Client: The target is an AsnC family transcriptional regulator from Paracoccaceae.

Target sequence: MTICVFIQIRCKPGTTYKVAEDIALREIHSELYSTSGEYDLLMKLYIPSGEDVGKFINEHLLTIPDIERSVTTMTFKAF

Starting minibinder: MIEALMRRAERRLRRLARENGFVLERAELSPDGSSFTLEVAWPEDPGTVVRGPFDEDVTPEQADELVDGMINFLIYRRELVLAAEAAQ

Here is the predicted structure of the unmutated complex.
């Protein structure tokens, strides 16, 4: 079973393209958008079947520099 | 009823957060009263927040499971952060 998660990311000033490029090189996201407002990026990703959601996300995101804040929205249901 | 579900989930989240050194940062009912959102964070890494949306279709047992998952997310995060710091 695959779990869908949304992550909003605020980057250090001037680093949004660099952070987006790092995410893209990791090839872990389904969709990645730049956004206006409090956050700079919105990422949608699917967690592989058999993976622990928190472990998967944290292992990938912990190593990305220049993220100031992230909010992970865990989805309960898939449609 | 969404308000009873919110009280259950919030009570459980506050207890588990307190037991693990995390804080509930937000508990917000939607404007139309059909859903609510809880947010929890680890104060030592306040840039990482876990959000759990809940709606009318969520059973009390499913709400407990989501709350537990939110807490487990932060437990894993803390373990990785502390391990990385110890390796420096």
């Amino acid at each position: 079973m695959t779990i869908c998660v949304f992550i909003q990311i605020r980057c250090k000033p001037g680093t949004t393209y660099k952070v987006a490029e790092d995410i893209a090189l990791r090839e872990i996201h389904s969709e990645l958008y730049s956004t206006s407002g409090e956050y700079d990026l919105l990422m949608k990703l699917y967690i592989p079947s058999g993976e622990d959601v928190g472990k998967f996300i944290n292992e990938h995101l912990l190593t990305i520099p220049d993220i100031e804040r992230s909010v992970t929205t865990m989805t309960f249901k898939a449609f | 009823m969404i308000e009873a579900l919110m009280r259950r989930a919030e009570r459980r989240l506050r207890r588990l957060a307190r037991e693990n050194g995390f804080v509930l940062e937000r508990a917000e009912l939607s404007p139309d009263g059909s859903s609510f959102t809880l947010e929890v964070a680890w104060p030592e890494d306040p840039g990482t927040v876990v959000r759990g949306p809940f709606d009318e279709d969520v059973t009390p047992e499913q709400a407990d499971e989501l709350v537990d998952g939110m807490i487990n997310f932060l437990i894993y995060r803390r373990e990785l952060v502390l391990a990385a710091e110890a390796a420096q």

Consultant: All structures and mutation effects here are inferred from computational predictions, not measured.

Client: What does R51I do to the binder?

Consultant: Computed binding goes down. R51, on the binder's third strand, hydrogen-bonds to target Q8, rests against V71 and T73, and pairs its backbone with T72 and M74. With isoleucine, the complex cannot be placed reliably, so the cause is uncertain.

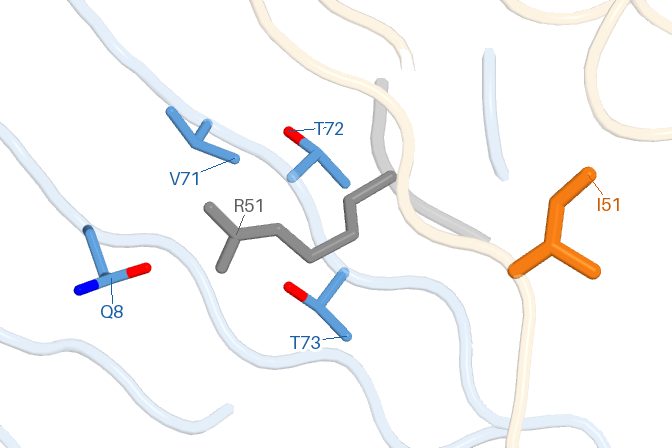
R51I laid onto the earlier pose near target Q8, V71, T72 and T73, with the old side chain gray, the new orange and target residues blue. Each close-up shows one of several predicted models, with close polar atoms joined by dashes; the text counts only contacts that most of the models share.

Client: And Y76H, in the binder's second helix?

Consultant: Computed binding goes up, making this the working design. Tyrosine only grazes target G54, K55 and N58. Histidine settles against D52, G54 and K55 and hydrogen-bonds to D52, so its smaller polar ring seems a closer fit.

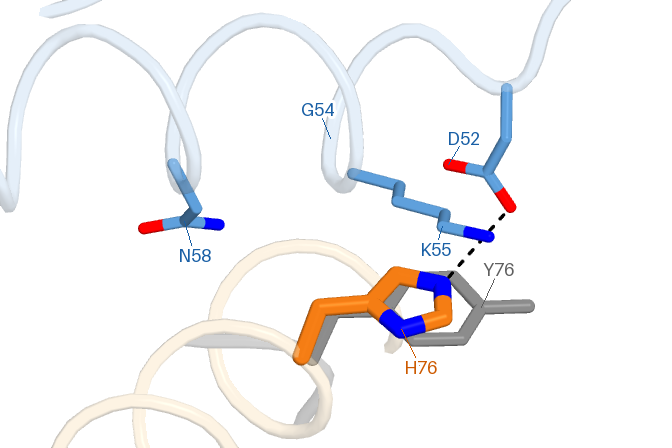
Y76H beside target D52, G54, K55 and N58.

Client: What about F73Q in the same helix?

Consultant: It sends computed binding sharply down. Binder F73 lies against target G54, I57, N58 and T72, while glutamine yields no dependable pose. A flexible amide is probably a poor substitute for that broad, nonpolar ring.

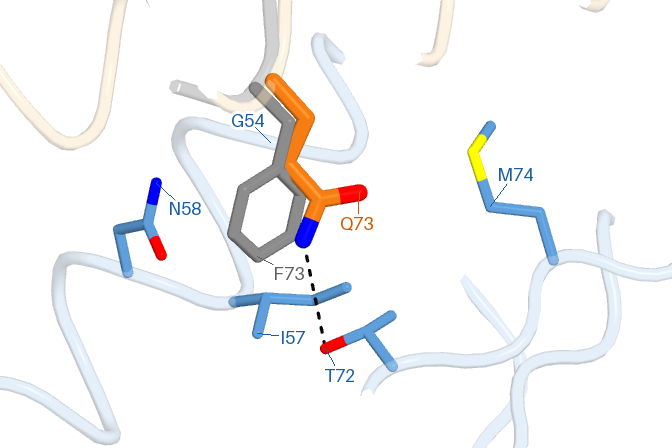
F73Q with target G54, I57, N58, T72 and M74.

Client: How does the loop mutation D57E fare?

Consultant: Computed binding holds about level, so D57 stays. Either acid forms a salt bridge with target K77, and a new contact between binder Q62 and target F76 brings no evident gain.

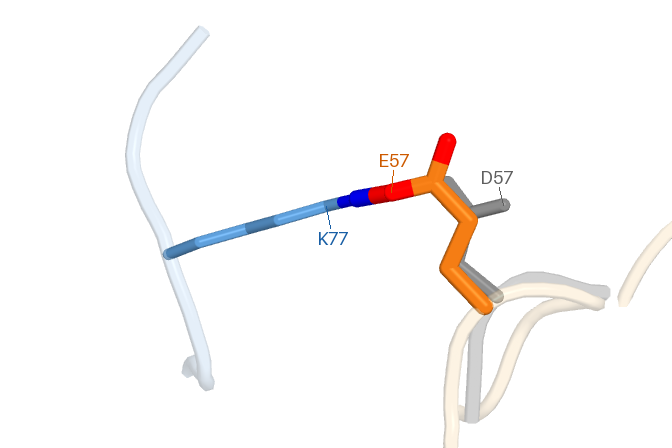
D57E near target K77.

Client: And P53V, back on the strand?

Consultant: This step takes computed binding up, and V53 is kept. Both residues touch target T73, but valine adds backbone hydrogen bonds to M74 and T75. Unlike proline, it has a backbone NH to donate, which probably extends the strand pairing. Elsewhere, binder Q62 picks up target F76 as binder V58 releases it, and binder L80 meets target T63.

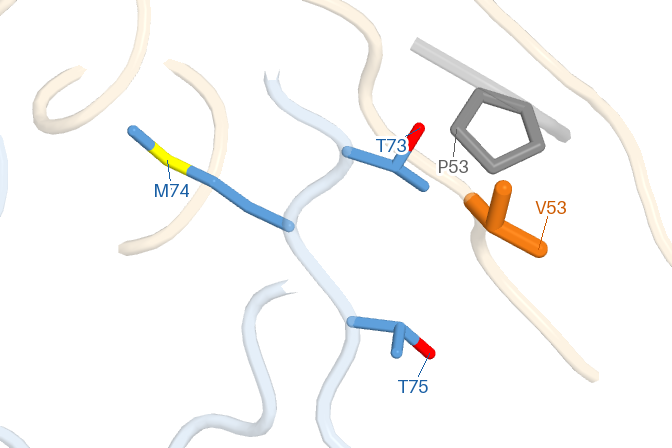
P53V alongside target T73, M74 and T75.

Client: What happens with T48E?

Consultant: Computed binding goes down. Threonine just brushes target L62 and S70, whereas glutamate hydrogen-bonds to S70 and T72. However, binder V49, F73 and H76 lose contact with target V71, L62 and G54, respectively. The lost packing may outweigh the new bonds.

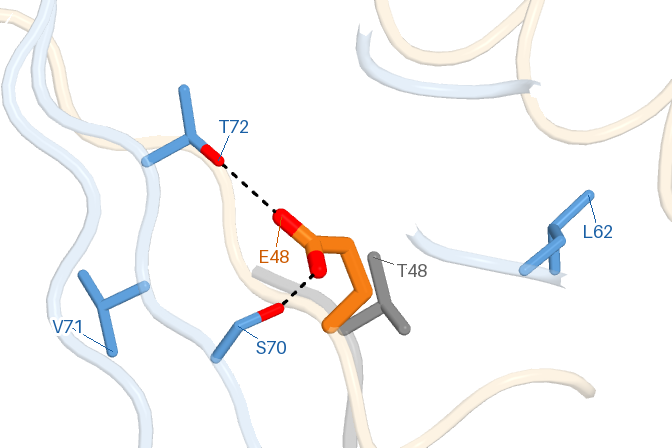
T48E with target L62, S70, V71 and T72.

Client: What does R51Q do?

Consultant: It leaves computed binding essentially unchanged, and R51 remains. Glutamine preserves the backbone pairing and the packing against target V71 and T73, trading the hydrogen bond to Q8 for one to T73. The charge thus looks dispensable. Given the isoleucine result, a long, polar side chain unbranched near the backbone may be what matters.

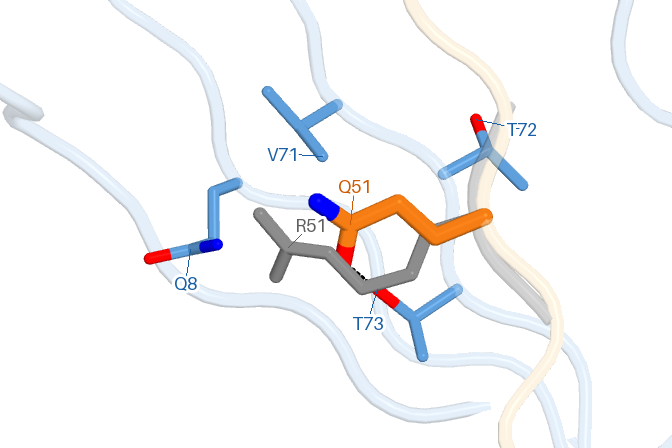
R51Q beside target Q8, V71, T72 and T73.

Client: And R51P?

Consultant: Computed binding goes far down. Arginine's backbone pairs with target T72 and M74, but the proline variant has no trustworthy placement. Proline lacks the NH that this pairing uses and likely disrupts the strand.

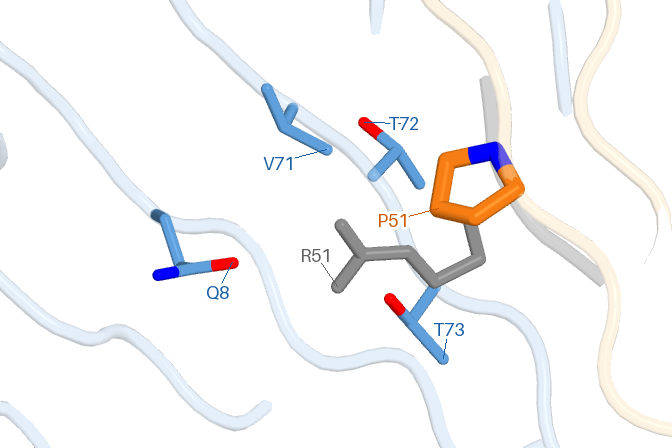
R51P with target Q8, V71, T72 and T73.

Client: What comes of D57Q?

Consultant: Computed binding stays about the same, so the mutation is not adopted. Glutamine gives up the salt bridge to target K77 and finds no lasting partner, suggesting that the bridge contributes little.

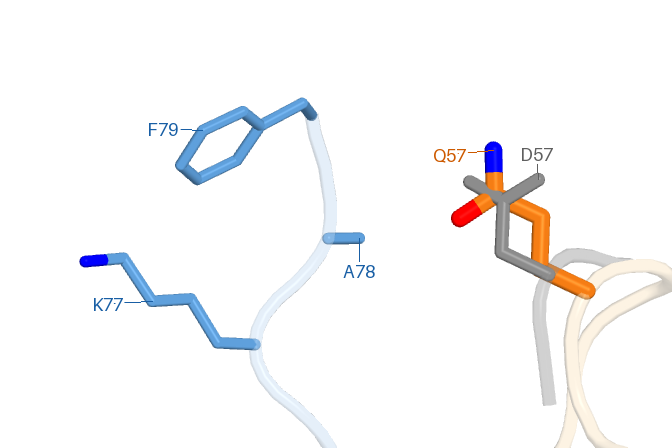
D57Q near target K77, A78 and F79.

Client: How about F73L?

Consultant: That brings computed binding down. In the working design, F73 spans target G54, I57, N58, L62, T72 and M74. Leucine keeps the backbone hydrogen bond to N58 but packs only against G54 and T72. Binder H76 also loses target D52, and binder L80 loses target T63. Being nonpolar is apparently not enough without the ring's reach.

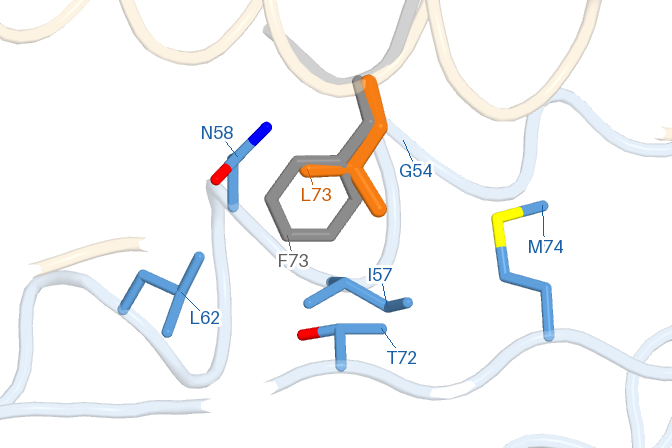
F73L among target G54, I57, N58, L62, T72 and M74.

Client: And F73H?

Consultant: Computed binding goes down here too. Histidine still reaches target G54, I57, T72 and M74 and retains the backbone bond, but no longer nestles against N58 or L62. This largely nonpolar patch seems to prefer the larger, greasier ring, and F73 stays.

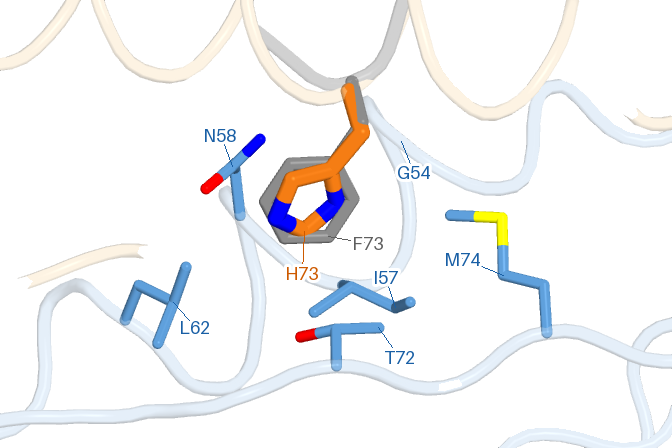
F73H among target G54, I57, N58, L62, T72 and M74.

Client: What does M70I do, one helical turn earlier?

Consultant: It moves computed binding down. Either side chain only skims target M74, so the direct contacts don't explain it. Binder R51 gains a hydrogen bond to target T73, but binder R51, V53 and F73 lose their links to target V71, T75 and L62, respectively. The branched isoleucine may shift how the helix sits.

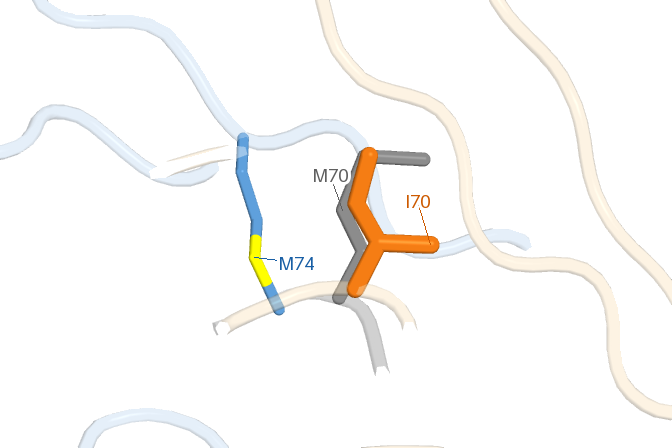
M70I near target M74.

Client: And G47D, in the loop before the binder's third strand?

Consultant: Computed binding goes up, and D47 joins the working design. Glycine offers only a backbone hydrogen bond to target S70. Aspartate keeps it while leaning against target R69 and forming a salt bridge with it, a charge match that plausibly explains the gain.

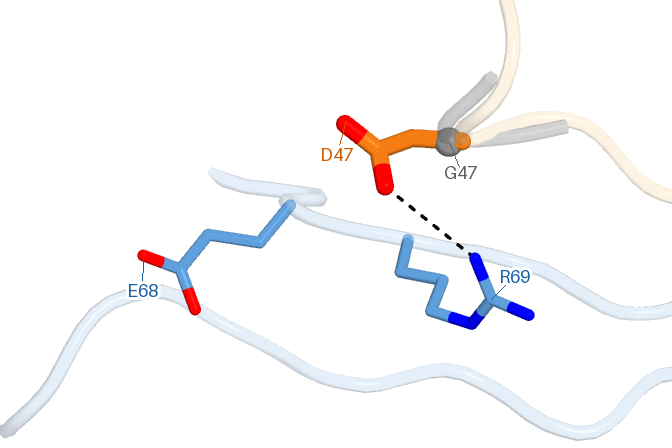
G47D beside target E68 and R69.

Client: What about D57R?

Consultant: With this step computed binding goes up, so R57 is carried forward. D57 has no persistent target contact in the working design by now, whereas arginine hydrogen-bonds to the backbone of target A78. Its long reach and hydrogen-bond donors may offer something that glutamate and glutamine do not, though those mutations belong to earlier designs.

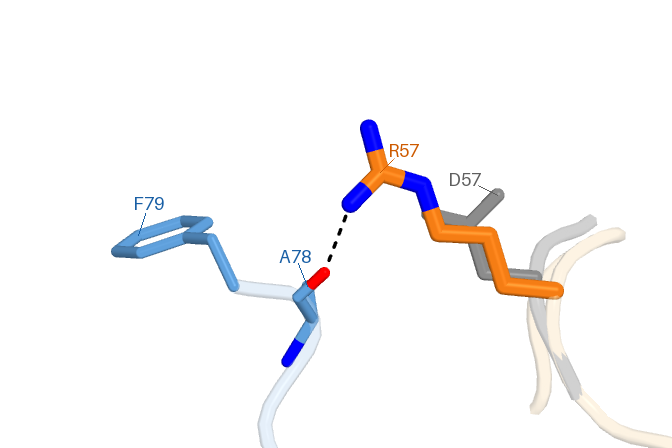
D57R near target A78 and F79.

Client: How does L66W, in the second helix, turn out?

Consultant: Computed binding goes steeply down. Binder L66 fits against target M74, T75 and F76, and tryptophan loses M74. Binder V53 also loses its bond to target T75, and binder H76 its contact with target G54. The bulky ring may wedge the surfaces apart.

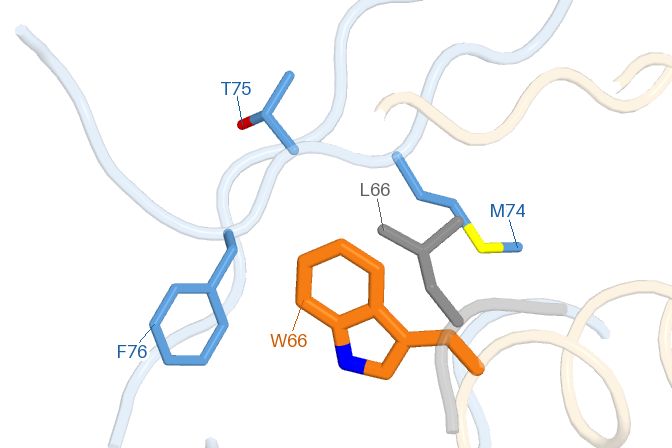
L66W with target M74, T75 and F76.

Client: And L66M?

Consultant: Computed binding goes down, though less than with tryptophan. Methionine touches the same target residues as leucine, but the hydrogen bonds from binder V53 to target T75 and binder R57 to target A78 disappear. Leucine's compact shape may seat these neighbors better, and L66 stays.

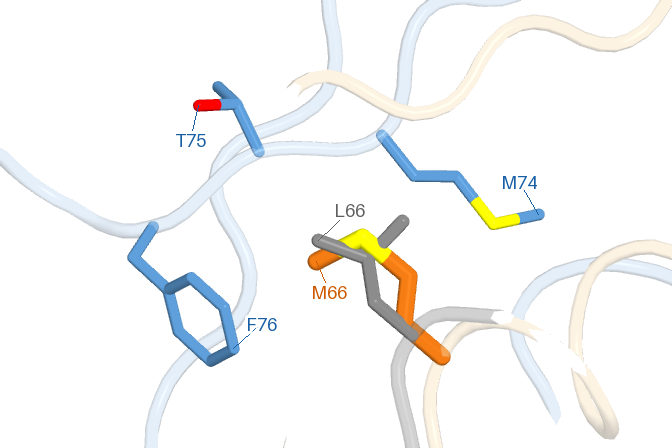
L66M with target M74, T75 and F76.

Client: Which design is best overall?

Consultant: The one carrying G47D/P53V/D57R/Y76H. Its computed binding is far above that of the start, and its interface is predicted with confidence.

Final sequence: MIEALMRRAERRLRRLARENGFVLERAELSPDGSSFTLEVAWPEDPDTVVRGVFDERVTPEQADELVDGMINFLIHRRELVLAAEAAQ

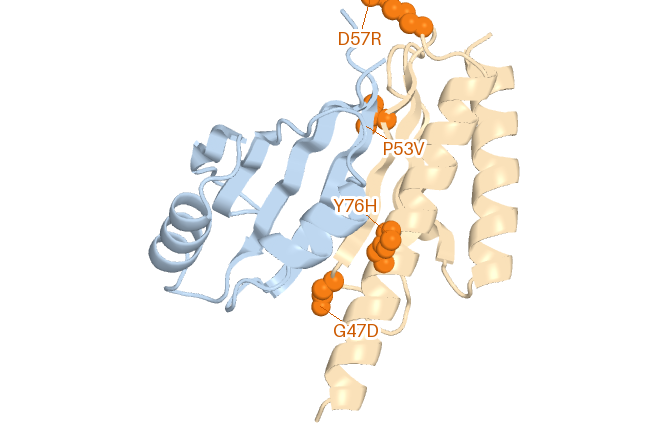
The final complex, with the target pale blue, the binder pale orange and side chains that differ from the start as orange spheres.

Client: So what does this target want from a binder?

Consultant: The predictions favor a binder strand that pairs with target S70 through T75, using the backbone at positions 47, 49, 51 and 53. They favor valine at 49 and 53, arginine or glutamine at 51, and aspartate at 47 to meet target R69. In the following loop, arginine at 57 reaches the backbone of target A78.

On the binder's helix, they favor phenylalanine at 73 for the patch around target I57, L62 and M74, leucine at 66 against target M74 through F76, and histidine at 76 beside target D52.

They argue against proline at binder positions 51 and 53, isoleucine at 51 or 70, smaller or more polar residues at 73, and longer or bulkier ones at 66. Extra hydrogen bonds that come with lost packing, as with glutamate at 48, also look best avoided.